# Editing a minibinder against an Asgard Roadblock/LAMTOR2 domain protein

The starting design is a 63-residue minibinder that lays a four-stranded sheet against a Roadblock/LAMTOR2 domain-containing protein from the Asgard group. All structures here are models of the complex, and the binding outcomes are predictions from them, not measurements.

Target: MSSHLDPAKEKELVELLMGLTNYADLDAIAVVSKQGVKLAYFATEDSEADPDLMAAVSAALLMTGDMAASKLELSDLYEVVVRGKDGFVVLSHAGEFLLMGSAKDLTSMGLAVTQMRKYAKEVGELLGQ

Starting binder: MREKLERLDEYEILSTYKAWIGDKLLYVIRARDPDDPNIIDFFSFEVLPDGSKRFLDVIEIEQ

A model of the two together, with the target as the first chain:
């Protein structure tokens, strides 16, 4: 069974991630399956984030976020936001996949969360076809 | 888009990216169009095993 997307979907996915990086000030973006399979990664050249790190972080956030949503009766988890002193991470469901974005600057966090919701929907629809 | 690539030295480079999709490694340049400041161009290149870059495409996004 192939682990690769077909070329047309790969091109469309890259274009979606270019759009996301253009409208949100994210340093790194990753698309990962819920099983931890890395599908795509997009990061500024000087970013220290890497696909393996982002996959590990997304798995941890998904597990903890799912537990919190269940225990606190919030229904299905849609997104997790981690705000640190010097940056943030957003994890969103993208259909059966996960979209994660991070930045080392809090200035645009609200915009990034809003844009992540839009693009997570589009990525989920693209990959669900 | 080859004509845009030939004029890349006229572009204001905003950021550069490393990217990976499937089994391809990409290098991407986000740049402001020299003829229209409301247009952002994304130049994408495949990074080959020897480290050289092969031009793939340029995509315009209007601000």
């Amino acid at each position: 069974m192939s682990s690769h997307l077909d070329p047309a979907k790969e091109k469309e996915l890259v274009e979606l991630l270019m759009g996301l990086t253009n409208y949100a000030d994210l340093d790194a973006i990753a698309v990962v399956s819920k099983q931890g399979v890395k599908l795509a990664y997009f990061a500024t050249e000087d970013s220290e984030a890497d696909p393996d790190l982002m996959a590990a972080v997304s798995a941890a956030l998904l597990m903890t976020g799912d537990m919190a949503a269940s225990k606190l009766e919030l229904s299905d988890l849609y997104e997790v936001v981690v705000r640190g002193k010097d940056g943030f991470v957003v994890l969103s469901h993208a259909g059966e996949f996960l979209l994660m974005g991070s930045a080392k600057d809090l200035t645009s966090m609200g915009l990034a969360v809003t844009q992540m919701r839009k693009y997570a929907k589009e990525v989920g629809e693209l990959l669900g076809q | 888009m080859r004509e845009k690539l030939e004029r890349l030295d006229e572009y204001e480079i905003l950021s550069t990216y490393k990217a990976w999709i499937g089994d391809k490694l990409l290098y991407v340049i986000r740049a402001r169009d020299p003829d229209d400041p409301n247009i952002i161009d994304f130049f994408s290149f495949e990074v080959l095993p020897d480290g050289s870059k092969r031009f793939l495409d340029v995509i315009e996004i209007e601000q």

The binder's first strand pairs with the target strand around Y41 and A43 through backbone hydrogen bonds. The rest of the sheet covers the target helix running from E10 to Y23. Each variant is compared with the parent, meaning the best design so far.

## The second strand, the paired strand and the tail

L26P changes a leucine in the binder's second strand that only grazes target V14. The calculation strongly disfavors it. Proline makes no steady target contact, but so little was there to lose that the likelier cause is structural. Proline lacks a backbone NH and fits poorly in a strand, so it may distort the sheet.

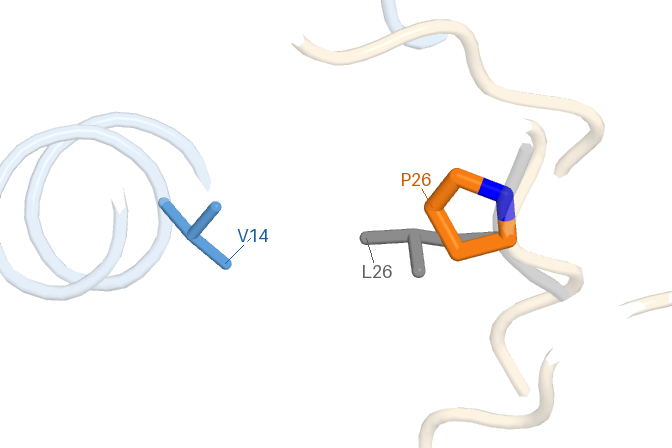
L26P beside target V14, with the old side chain in gray, the new one in orange and target residues in blue. In every panel, a dashed line is a polar contact in that particular model; the text counts only contacts that most of the models share.

Binder Y17, on the first strand, hydrogen-bonds to target T21 and packs against T21, F42, A43 and T44. With Y17L, predicted binding is weaker. Leucine keeps A43 and T44 but loses T21 and F42, which suggests it is too short to span from the target's strand to its helix.

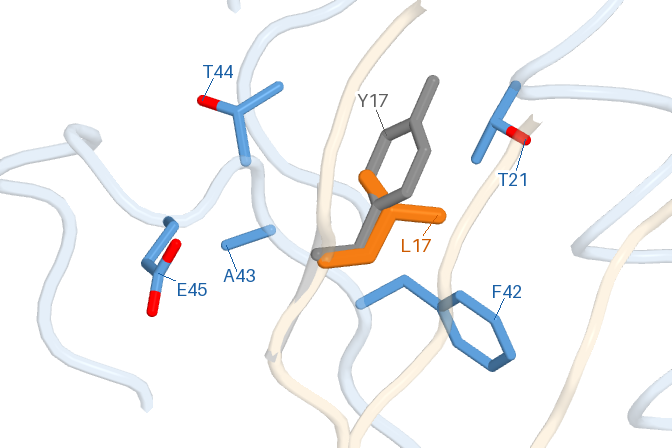
Y17L with target T21, F42, A43, T44 and E45.

Q63D alters the binder's last residue, which brushes target N22 and Y23. Predicted binding is about the same. Aspartate brushes only N22, and a loosely held terminus probably contributes little either way.

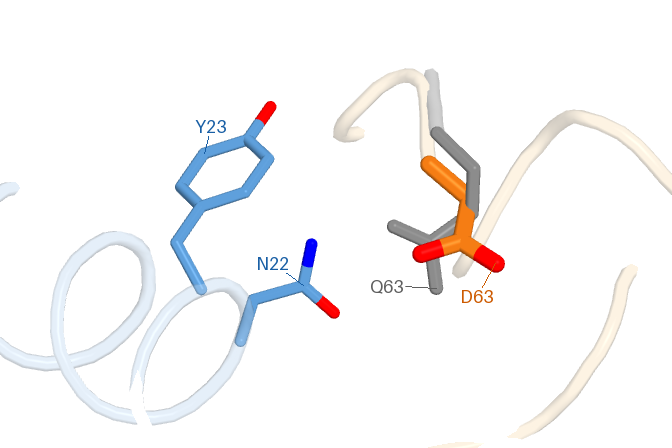
Q63D near target N22 and Y23.

## Between the target's helix and strand

A19L replaces a first-strand alanine that packs against target F42. This variant is more likely to bind, by the model, and becomes the parent. Leucine keeps F42 and also reaches target V14, apparently filling hydrophobic space that a methyl group leaves open. Binder I61 also picks up target M18, though that happens in the earlier, discarded variants too.

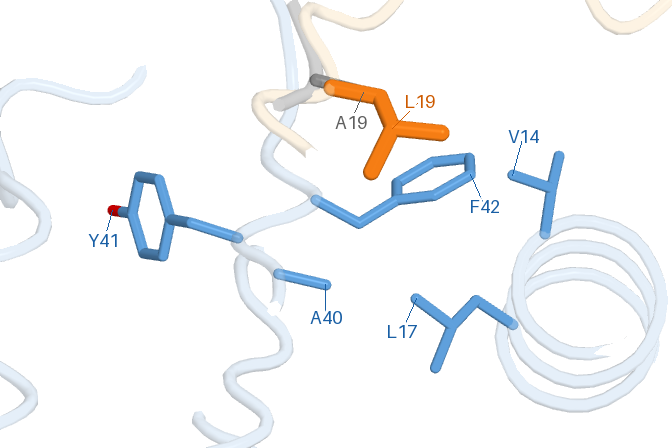
A19L among target V14, L17, A40, Y41 and F42.

In the second strand, V28I enlarges a valine resting on target M18 and F42. The calculation has no real preference, so valine stays. Isoleucine touches the same residues, and its extra carbon seems to add nothing useful.

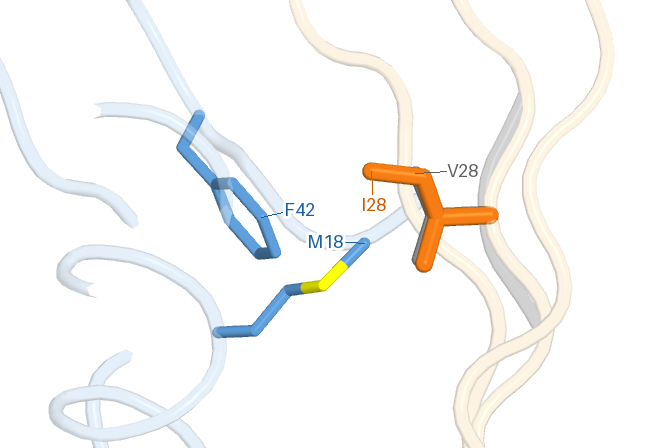
V28I against target M18 and F42.

L19M swaps the binder's new leucine, seated on target V14 and F42, for methionine. Predicted binding weakens. Methionine keeps both partners and even adds target L17, so the contacts alone don't explain the result. Perhaps branched leucine fills the space more snugly, with less flexibility to give up on binding.

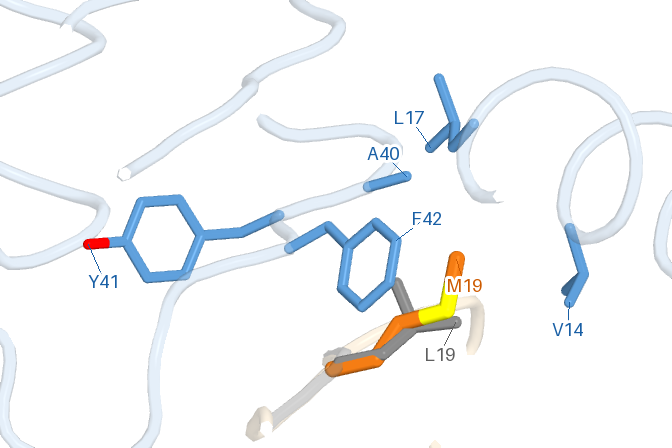
L19M among target V14, L17, A40, Y41 and F42.

## Around target M18, N22 and Y23

Binder I61, on the fourth strand, lies against target M18, N22 and Y23. I61F is favored by the calculation and joins A19L in the parent. The ring keeps those contacts and extends over target G19. Glycine leaves an open patch on a helix, which a flat ring is probably well suited to cover. The gain comes even though binder Y17 loses its hydrogen bond to target T21.

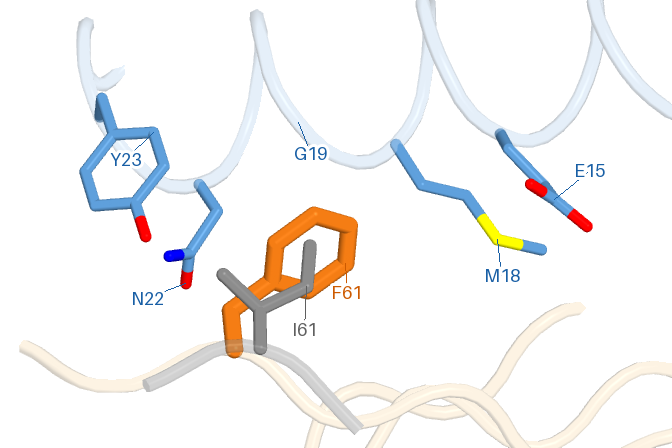
I61F over target E15, M18, G19, N22 and Y23.

Next door, binder E62 hydrogen-bonds through its backbone to target Y23. E62P leaves predicted binding essentially unchanged and is not kept. The bond survives, so the glutamate side chain looks dispensable. Proline is presumably tolerated because little sheet remains to disrupt this close to the terminus.

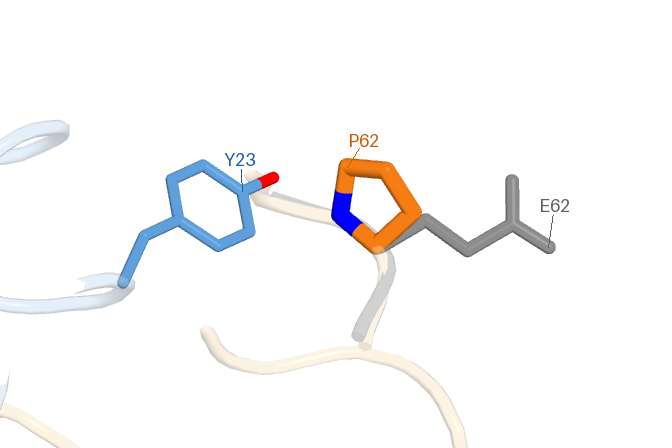
E62P beside target Y23.

F42G removes the side chain of the binder's own F42, which packs from the third strand onto target M18, T21 and N22. The model rates this variant less likely to bind. Glycine barely reaches M18, and the first strand's contacts shift: binder T16 loses its backbone bond to target E45, and Y17 leaves target A43 and T44. Regained hydrogen bonds to target T21 and L39 don't compensate. The ring likely both covers the helix and supports the neighboring strands.

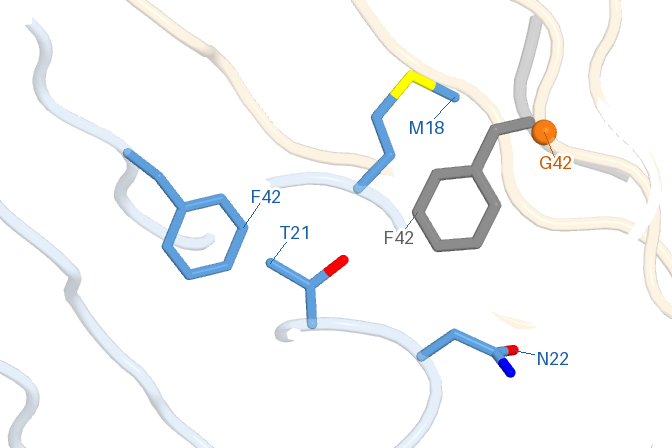
Binder F42G with target M18, T21, N22 and F42.

V28I comes up again, now with F61 in the parent and the valine still on target M18 and F42. Once more, predicted binding hardly moves, and the edit is dropped. Isoleucine keeps the same partners, while binder L26 gains packing on target V14 and R30 loses packing on target N22. Either branched residue seems adequate.

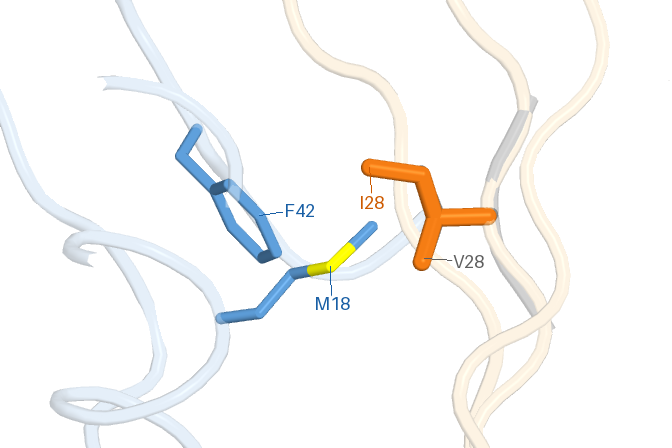
V28I in the F61 parent, against target M18 and F42.

## Along the paired strand and its turn

Y17R puts arginine where the binder's tyrosine packs on target T21, F42, A43 and T44. The calculation rates the two about equally, and tyrosine stays. Arginine preserves all that packing and adds a hydrogen bond to the backbone of target L26. Taken with Y17L, this suggests that reach matters more here than an aromatic ring.

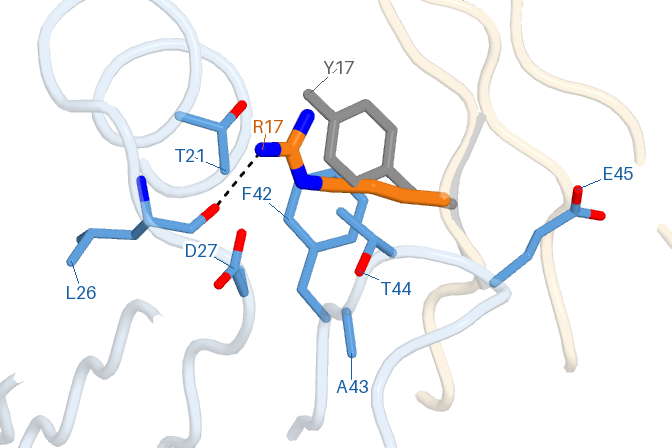
Y17R with target T21, L26, D27, F42, A43, T44 and E45.

Binder T16 has a backbone-to-backbone hydrogen bond with target E45 and a further hydrogen bond to the same residue. T16R makes no clear difference to predicted binding. Arginine keeps the backbone pairing and packs against E45, but forms no salt bridge despite the opposite charges.

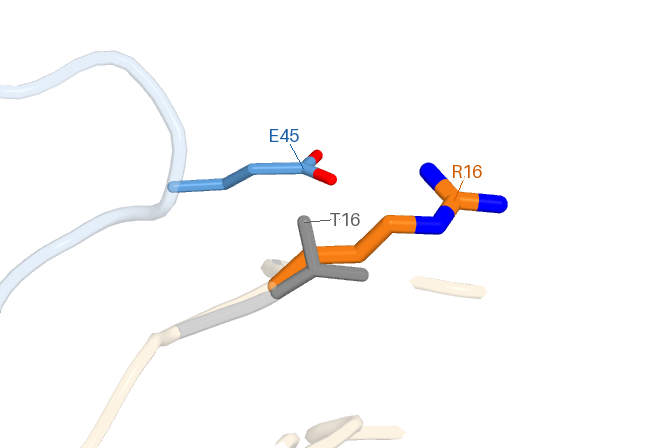
T16R beside target E45.

T16V replaces that same E45-bonded threonine with a nonpolar residue of similar shape. This variant is also about as likely to bind as the parent, so T16 remains. Valine retains the backbone bond and trades the other for packing. Both edits imply that this position works mainly through its backbone.

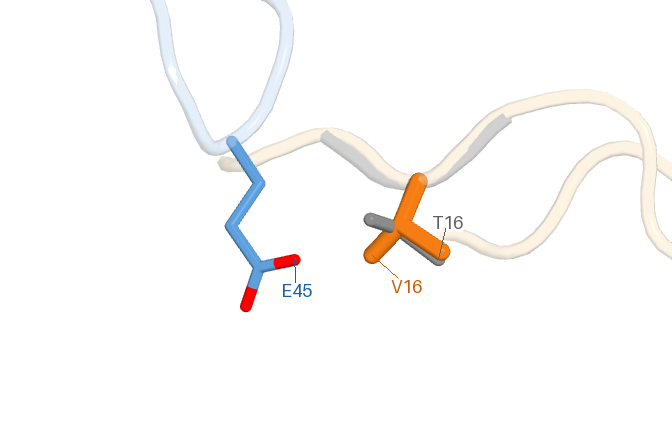
T16V beside target E45.

At the other end of the strand, binder I21 nestles among target E10, L13, V14 and A40. With I21S, predicted binding is far weaker. Serine hydrogen-bonds to E10 and packs against it, but loses L13, V14 and A40, and the salt bridge from binder K24 to E10 disappears too. A small polar group seems a poor substitute for filling this largely hydrophobic pocket.

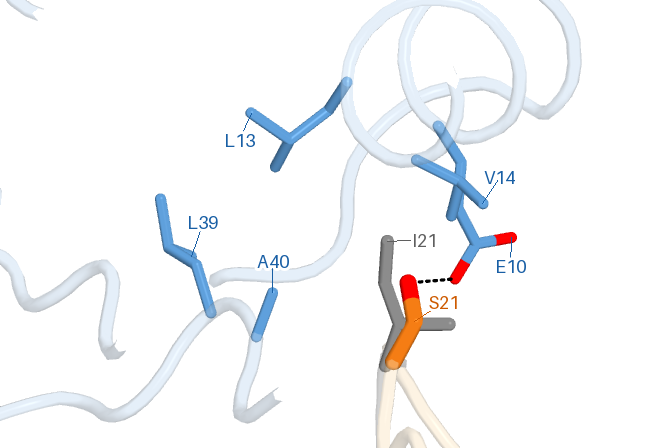
I21S among target E10, L13, V14, L39 and A40.

K18Y changes a binder lysine whose backbone pairs with target A43. The calculation disfavors it. Tyrosine only skims target Y41, F42, A43 and E45, and the backbone bond is gone. The bulky ring may nudge the strands apart without finding a surface of its own.

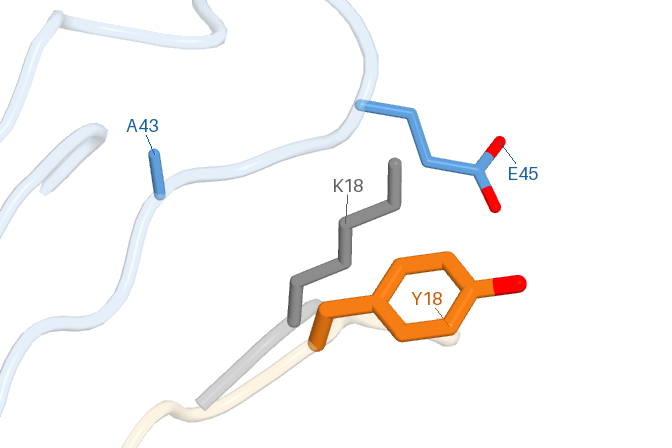
K18Y near target A43 and E45.

Binder K24, early in the second strand, forms a salt bridge with target E10. K24R comes out level with the parent in predicted binding and is not adopted. Arginine makes the same bridge, so either positive side chain appears to serve.

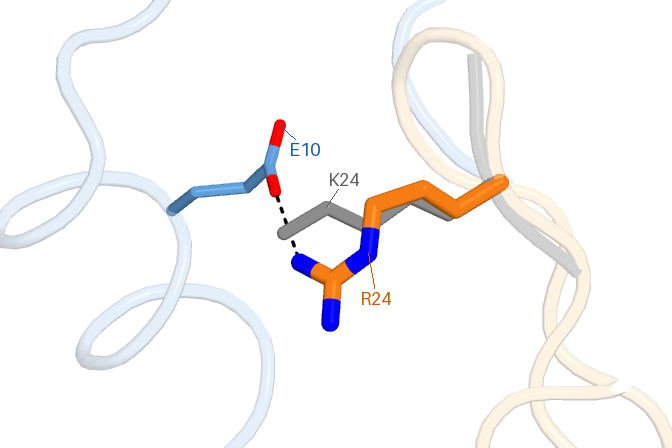
K24R facing target E10.

## The whole interface

The best design carries A19L and I61F. Its predicted binding is far stronger than the starting design's, and the model is confident in the interface.

Final binder: MREKLERLDEYEILSTYKLWIGDKLLYVIRARDPDDPNIIDFFSFEVLPDGSKRFLDVIEFEQ

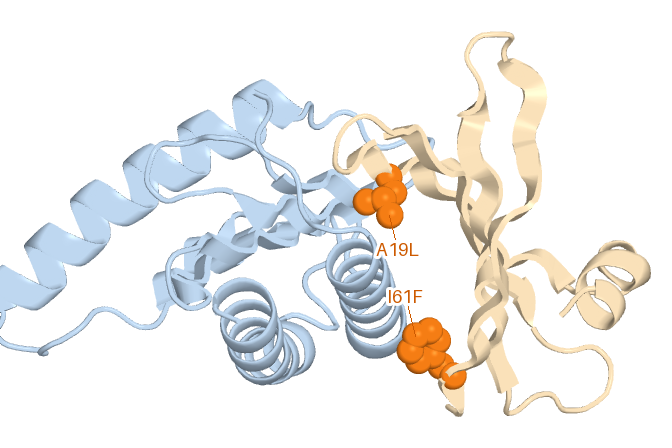
The final complex, with the target in pale blue, the binder in pale orange and the side chains that differ from the start as orange spheres.

The predictions favor a binder that pairs with the target's strand, through backbone bonds from binder positions 16, 18 and 20, and covers the adjacent helix with well-fitted hydrophobic side chains. On the binder, that means leucine at 19 for target V14 and F42, isoleucine at 21 for the pocket by target L13, V14 and A40, and phenylalanines at 42 and 61 over the target's M18 to Y23 stretch. Position 17 suits a long side chain such as tyrosine or arginine, 28 takes valine or isoleucine, and 24 takes lysine or arginine opposite target E10. The side chains at 16, 62 and 63 look forgiving.

The calculations argue most strongly against proline at binder position 26 and serine at 21. They also disfavor leucine at 17, tyrosine at 18, methionine at 19 and glycine at 42. In these models, extra hydrogen bonds do not make up for lost hydrophobic packing.